The target is the sterol-binding domain protein from Thermotogae.

Target sequence: MTVREAVCKIKSLRAERLSEISGTYMFFIAGGEPSKFAVEILDGRLEVYEEDKPSDCSISTDLETFEGIVGGAVNPFAAFMSGKLKISGDLTFAMKLNKLLGGE

Starting minibinder sequence: NNIFSFLSEEELREMVEEAIRMAEGLREEISPEEIAEELRKLPREERRAHIRVQLKLSREAIELLREEDTPKTRELIRYLQEIIRLAEELMRE

In silico complex, binder last:
């Protein structure tokens, strides 16, 4: 699954799930196309921006790791714990990342 | 004193179940020693920043797992405690 395809999948998240993952998430994906995007989930609305945004949580990784995560081959928590996925900001958002990136 | 005491019973139960699933998946995929080995490969400043986040997350996960006392959660707590121990050793390097 490409970065573009993953962004499209995120845009299609059901409204009822949005309250569970409320917040602003900034992604940096070295070698990705796009190489950065922000997901803003507030008041039952989801917006995606392909530019830097102030965020509650910032996620940095490379393309291979990102594609593995969104494709279900890589456990995002294992990638984080081993340093392949870097997270900064509010850690409570780490538990939300799995729902946001949609394992399956 | 539980740092999650402001949550409803249902919200807490959901967080505990998620913590169990996440810790189980992590333990099945990578050992605490392997995690430490990978972190040692990072530049010192990046490693230290990462460990601060990892320690906070691991300690919060342990608190959630303690809400449900079973052989499974005890095993997951031991796993996370070893991650914490090795991370603290890395901080001293």
């Amino acid at each position: 699954m490409t970065v573009r395809e993953a962004v499209c999948k995120i845009k299609s998240l059901r409204a009822e799930r949005l309250s569970e993952i409320s917040g602003t998430y900034m992604f940096f994906i070295a070698g990705g196309e796009p190489s950065k995007f922000a997901v803003e989930i507030l008041d039952g609305r989801l917006e995606v921006y392909e530019e830097d945004k102030p965020s509650d949580c910032s996620i940095s990784t490379d393309l291979e790791t990102f594609e593995g995560i969104v494709g279900g081959a890589v456990n995002p928590f294992a990638a984080f714990m081993s340093g392949k996925l870097k997270i900064s900001g509010d850690l409570t958002f780490a538990m939300k990342l799995n729902k946001l990136l949609g394992g399956e | 004193n539980n740092i999650f005491s402001f949550l409803s019973e249902e919200e807490l139960r959901e967080m505990v179940e998620e913590a169990i699933r996440m810790a189980e998946g992590l333990r099945e995929e990578i050992s605490p020693e392997e995690i430490a080995e990978e972190l040692r490969k990072l530049p010192r400043e990046e490693r230290r920043a990462h460990i601060r986040v990892q320690l906070k997350l691991s300690r919060e996960a342990i608190e959630l797992l303690r809400e449900e006392d079973t052989p499974k959660t005890r095993e997951l707590i031991r796993y996370l405690q070893e991650i914490i121990r090795l991370a603290e050793e890395l901080m001293r390097e």

All structures and effects on binding here are computed estimates, presumably reasonable but not measured.

## Step 1: H50R

H50R, in the binder's third helix, is expected to hurt badly. H50 rests against target F80 and hydrogen bonds to its backbone, whereas the arginine variant cannot be placed reliably on the target. A long, charged side chain may not fit so close to the target's backbone.

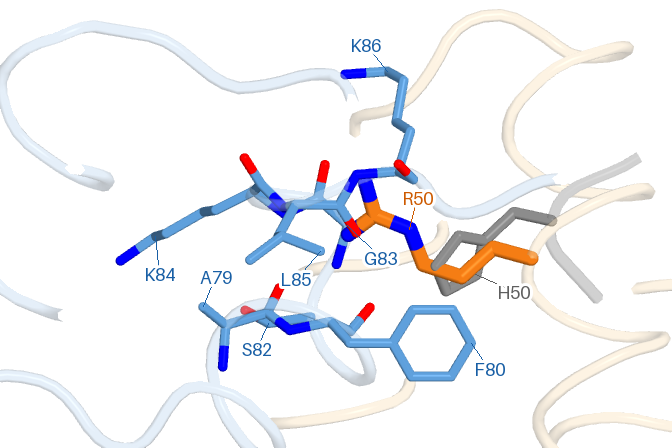
H50R laid onto the parent's pose near target F80, G83 and K86, with the old side chain gray, the new one orange and target residues blue. Only one of the repeated predictions is pictured each time, with dashes for its possible hydrogen bonds; the description keeps to bonds found in a majority of the models.

## Step 2: Q54W

One turn along that helix, Q54W is strongly disfavored by the calculation. Glutamine touches target M81 and hydrogen bonds to its backbone. Tryptophan leaves the binding arrangement uncertain, plausibly because its bulky ring cannot reproduce the amide's geometry.

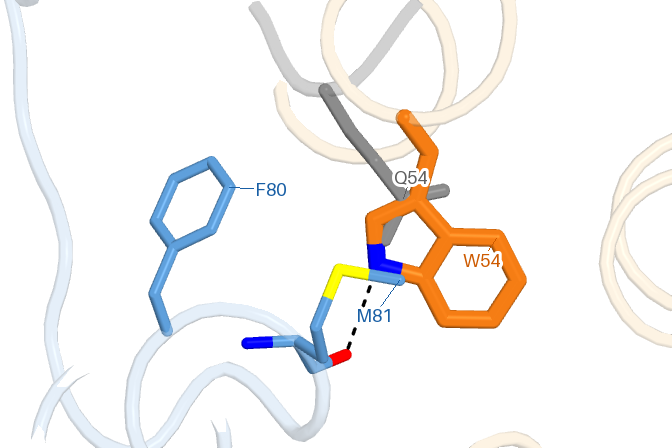
Q54W beside target F80 and M81.

## Step 3: L39M

L39M, in the second helix, leaves predicted binding about the same. Both side chains lie against target S82, so methionine's flexibility seems to add nothing. The starting design remains the parent sequence.

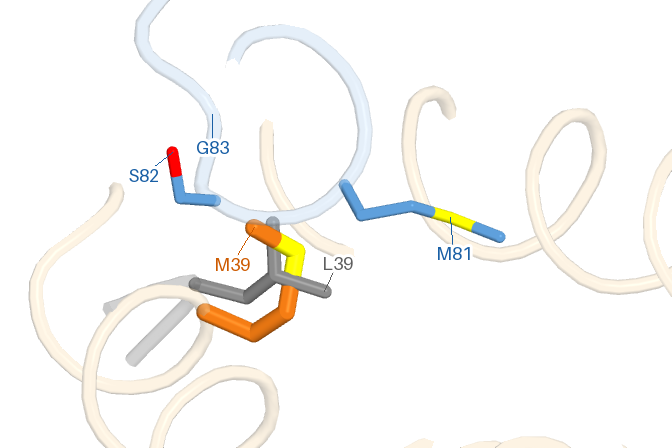
L39M with target M81, S82 and G83.

## Step 4: K56F

With K56F in the third helix, the binder is predicted to bind more weakly. Lysine contacts target L91, presumably through its hydrocarbon stem, while the variant has no dependable placement. A rigid ring may fit poorly even beside a hydrophobic partner.

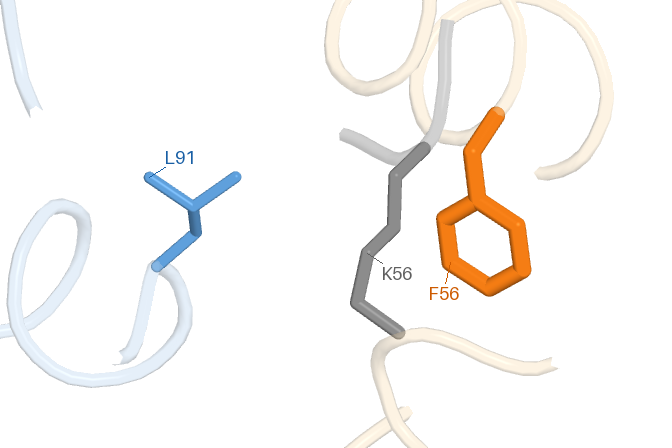
K56F next to target L91.

## Step 5: L26P

L26P, in the first helix, is expected to hurt. Leucine covers target F77, A78 and M81, but proline keeps no stable contact and probably distorts the helix. The binder shifts, separating its E29 from target A78 and its V53 from target L91, and bringing its R21 near the similarly charged target K99.

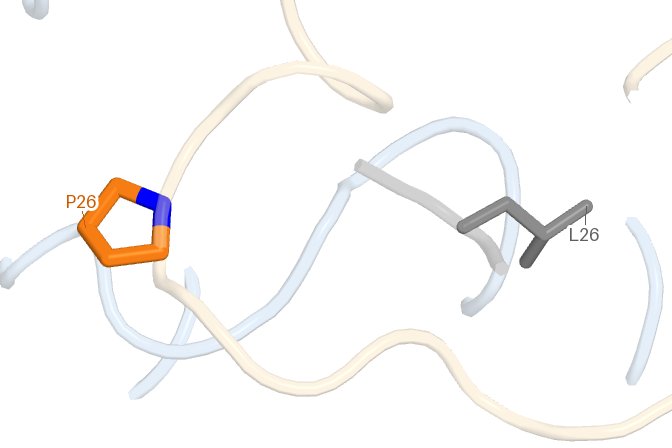
L26P, with the old binder laid onto the new pose.

## Step 6: E60I

E60I, in the third helix, is favored by the calculation. Glutamate has no consistent partner, whereas isoleucine meets target L91, likely extending the hydrophobic interface. Binder E14, M15 and E18 also reach target E20, T92 and K99, respectively, although binder L26 loses target F77 and binder I83 loses target M81. E60I enters the parent sequence.

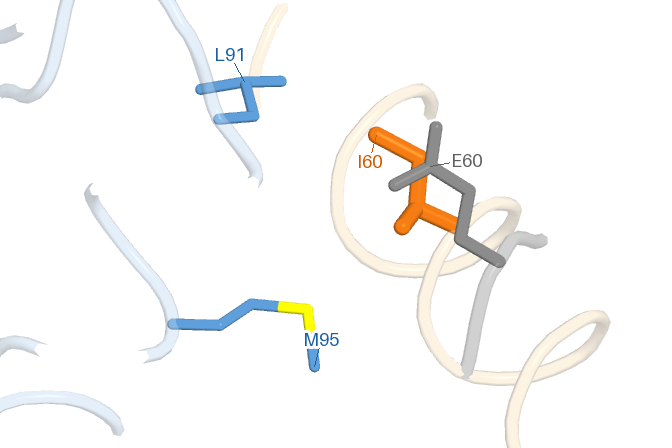
E60I with target L91 and M95.

## Step 7: L39V

On this parent sequence, L39V is predicted to weaken binding. The shorter valine gives up target S82 and only grazes M81. Binder H50 and I83 gain contact with target M81, but I60 loses target L91, so the cost may partly lie away from the change.

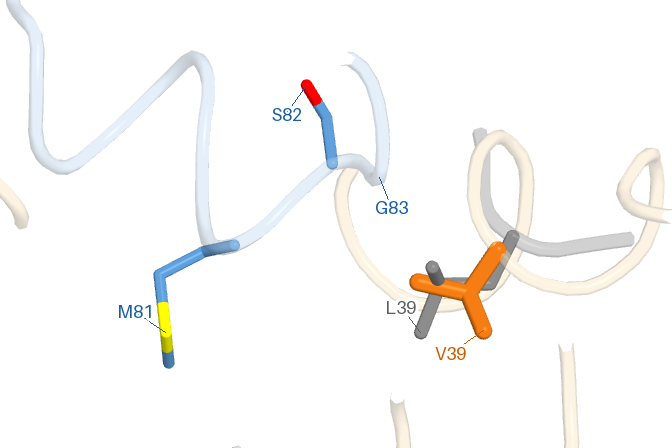
L39V near target M81, S82 and G83.

## Step 8: E38D

The calculation disfavors E38D, in the second helix. Aspartate keeps the contact with target S82 and adds a hydrogen bond to it, but binder E14, M15 and E18 lose their contacts from step 6. Those distant losses may outweigh the local gain.

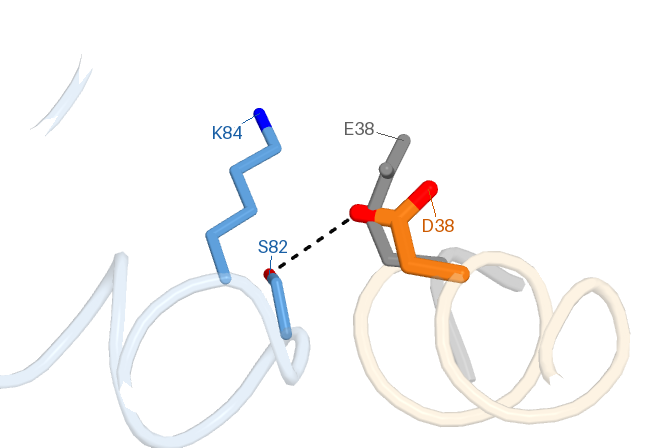
E38D beside target S82 and K84.

## Step 9: H50T

H50T is predicted to bind much more weakly. Histidine sits against target F80 and G83, while threonine only brushes them and lacks the hydrogen bond to the F80 backbone. Binder E14, E18 and Q54 also lose contacts, which gains at L26 and I83 apparently do not offset.

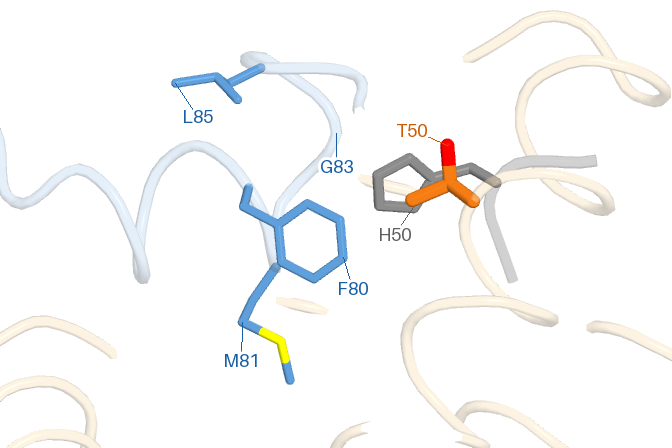
H50T with target F80, M81, G83 and L85.

## Step 10: H50S and Q54P

Together, H50S and Q54P are expected to hurt greatly. Serine skims target F80, G83 and K86, and proline still touches F80 and M81, but the hydrogen bonds from these positions to the target's backbone disappear. Proline may also bend the third helix, though neither change can be blamed separately.

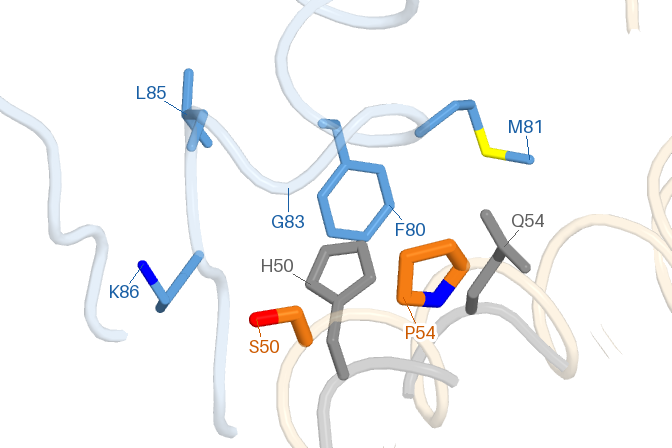
H50S and Q54P near target F80, M81, G83 and K86.

## Step 11: I30M

I30M, in the loop after the first helix, is expected to help. Isoleucine hardly reaches target A78 and S82, while methionine settles against both. Its longer, unbranched side chain probably closes a gap, and the change joins the parent sequence.

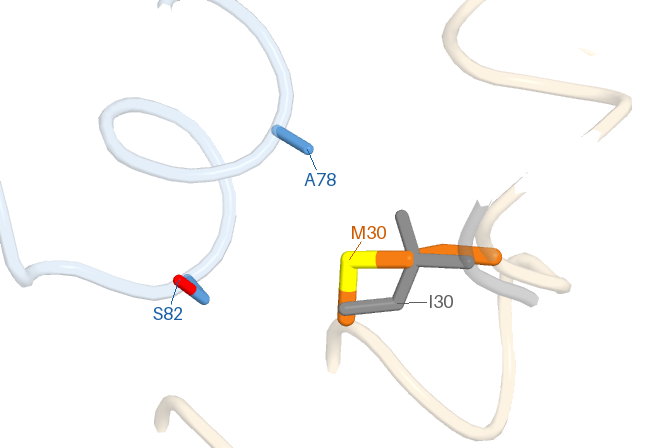
I30M beside target A78 and S82.

## Step 12: L26Y

The calculation strongly disfavors L26Y. Tyrosine retains target A78 and M81 but not F77, which leucine contacts in the current parent sequence. Although binder I83 gains target M81, binder M22 and L57 lose target M95, and M30 loses target A78. The larger ring may wedge the surfaces apart.

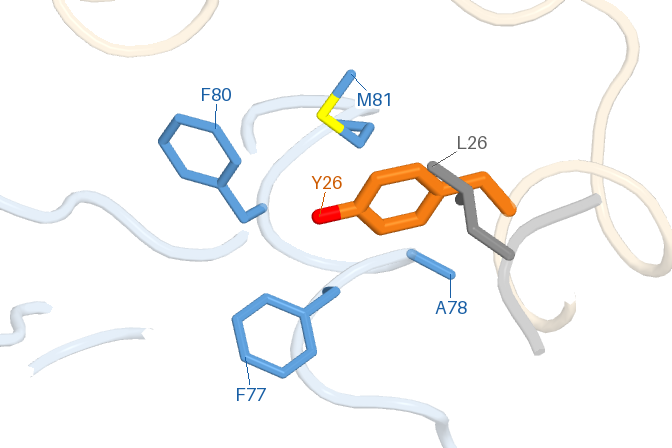
L26Y among target F77, A78, F80 and M81.

## Step 13: L39V with M30 present

L39V now makes little difference to predicted binding and is not kept. Here leucine only skirts target M81, S82 and G83, so there may be less to lose than in step 7. Valine grazes target M81, while binder H50 gains contact with that residue and a hydrogen bond to its backbone.

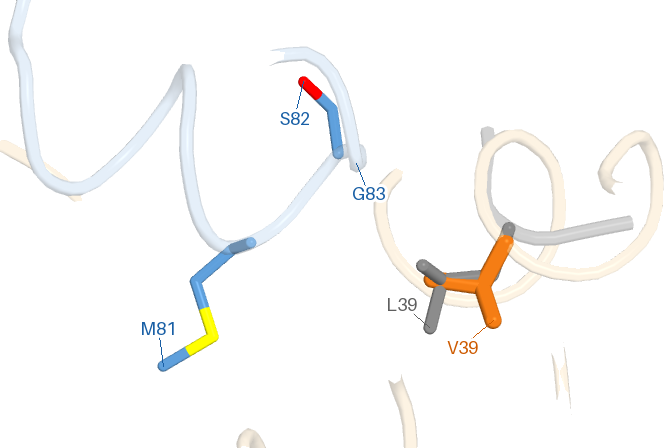
L39V alongside target M81, S82 and G83.

## Step 14: L39V and H50A

The variant combining L39V and H50A is predicted to bind more tightly. Valine now rests on target S82, while alanine gives up histidine's interactions with target F80 and scarcely reaches G83. Binder M22 gains target P76, but M30, V53 and Q54 lose contacts.

Since L39V alone is neutral on the same parent sequence, H50A appears to supply the benefit, at least alongside V39. The contacts do not explain why alanine fares so differently from threonine, which was tried with L39 and I30. Both changes are carried forward.

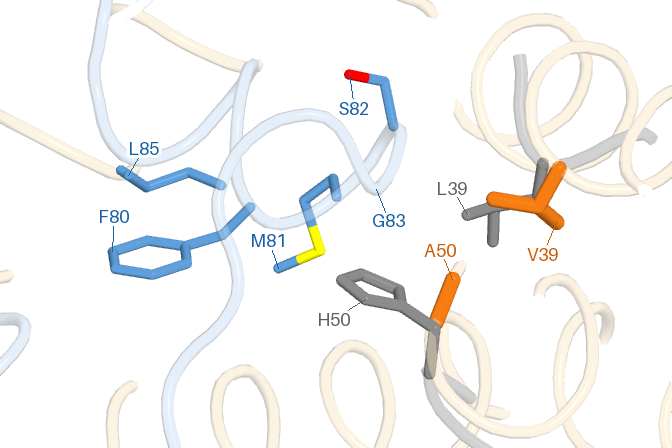
L39V and H50A with target F80, M81, S82 and G83.

## Step 15: L57M

L57M, in the third helix, is disfavored by the calculation. Methionine keeps leucine's contacts with target F77, F80, L91 and A94 and adds M81. However, binder M22 loses target P76 and binder V53 loses target F80, suggesting that leucine's compact shape seats the surrounding interface better.

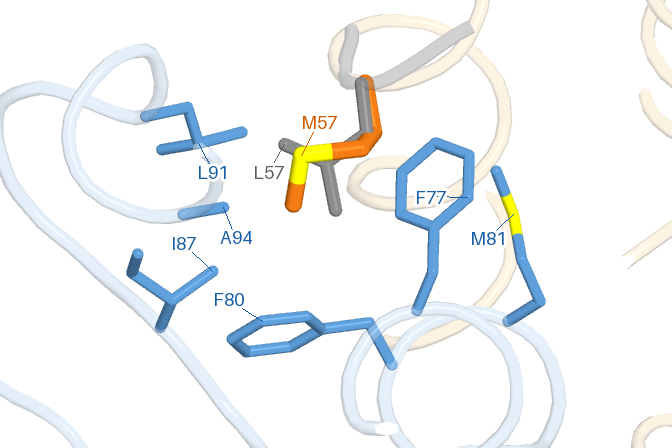
L57M among target F77, F80, M81, L91 and A94.

## Step 16: E18D

In the first helix, E18D is expected to hurt. Glutamate lies against target M95 and hydrogen bonds to N98, and aspartate trades these for a salt bridge with target K99. Binder M15 also loses target M95, and V53 loses target F80. Glutamate's reach seems worth more than the new charge pair.

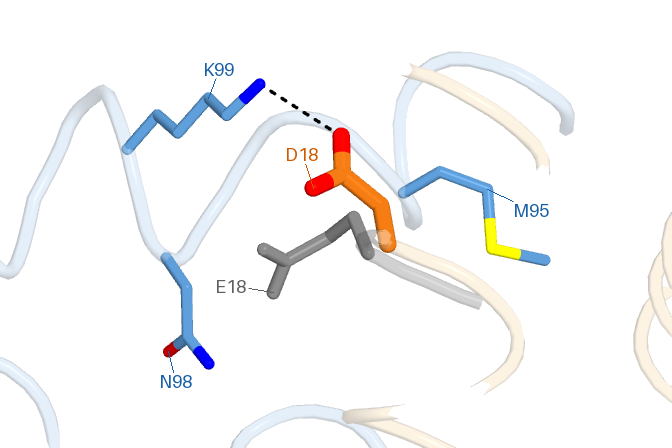
E18D near target M95, N98 and K99.

## Step 17: L26F

L26F is predicted to weaken binding sharply. Like leucine, phenylalanine touches target F77, A78 and M81. The backbone of binder M22 gains a hydrogen bond to target N75 and binder L80 reaches target F77, while binder V53 loses target F80. These contacts hardly account for so large a penalty, though the tyrosine result also suggests that an aromatic ring fits poorly.

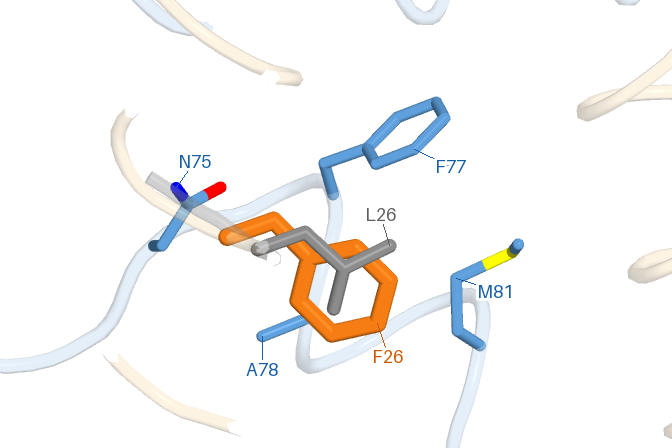
L26F with target N75, F77, A78 and M81.

## The resulting design

The best variant is that of step 14, which carries I30M, L39V, H50A and E60I. The calculation favors it far above the start and models its interface with confidence.

Final sequence: NNIFSFLSEEELREMVEEAIRMAEGLREEMSPEEIAEEVRKLPREERRAAIRVQLKLSRIAIELLREEDTPKTRELIRYLQEIIRLAEELMRE

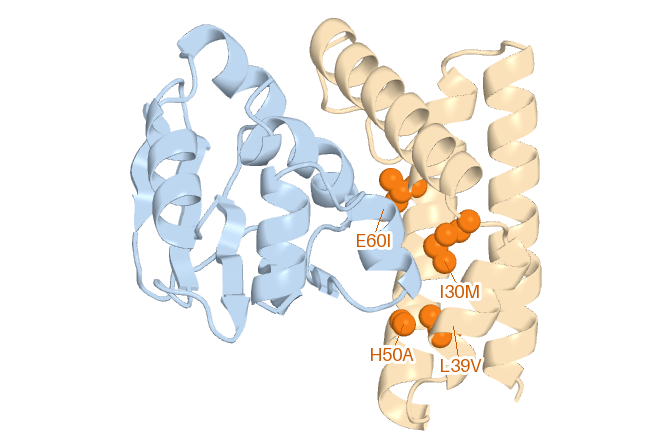
The final complex, with the target pale blue, the binder pale orange and side chains that differ from the start as orange spheres.

## What the target wants

The predictions favor aliphatic side chains and methionine over the target's helical patches around F77, F80 and M81 and around L91 and M95. Binder M22, L26 and L57 form the center of this interface, supported by M15, I35, V53 and L64. Leucine is preferred at 26 and 57, isoleucine over glutamate at 60, and methionine over isoleucine at 30.

Among the binder's polar residues, the predictions favor Q54 for its hydrogen bond to the target M81 backbone, glutamate's length at 18 and 38, and lysine at 56. Positions 39 and 50 are best judged together: histidine is the best residue tried at 50 alongside L39, but V39 with A50 is preferred overall.

The calculation argues against aromatic rings at 26, 54 and 56, proline in the contacting helices, and arginine or threonine at 50. It also disfavors shortening E18 or E38, where a new salt bridge or hydrogen bond comes with lost contacts elsewhere.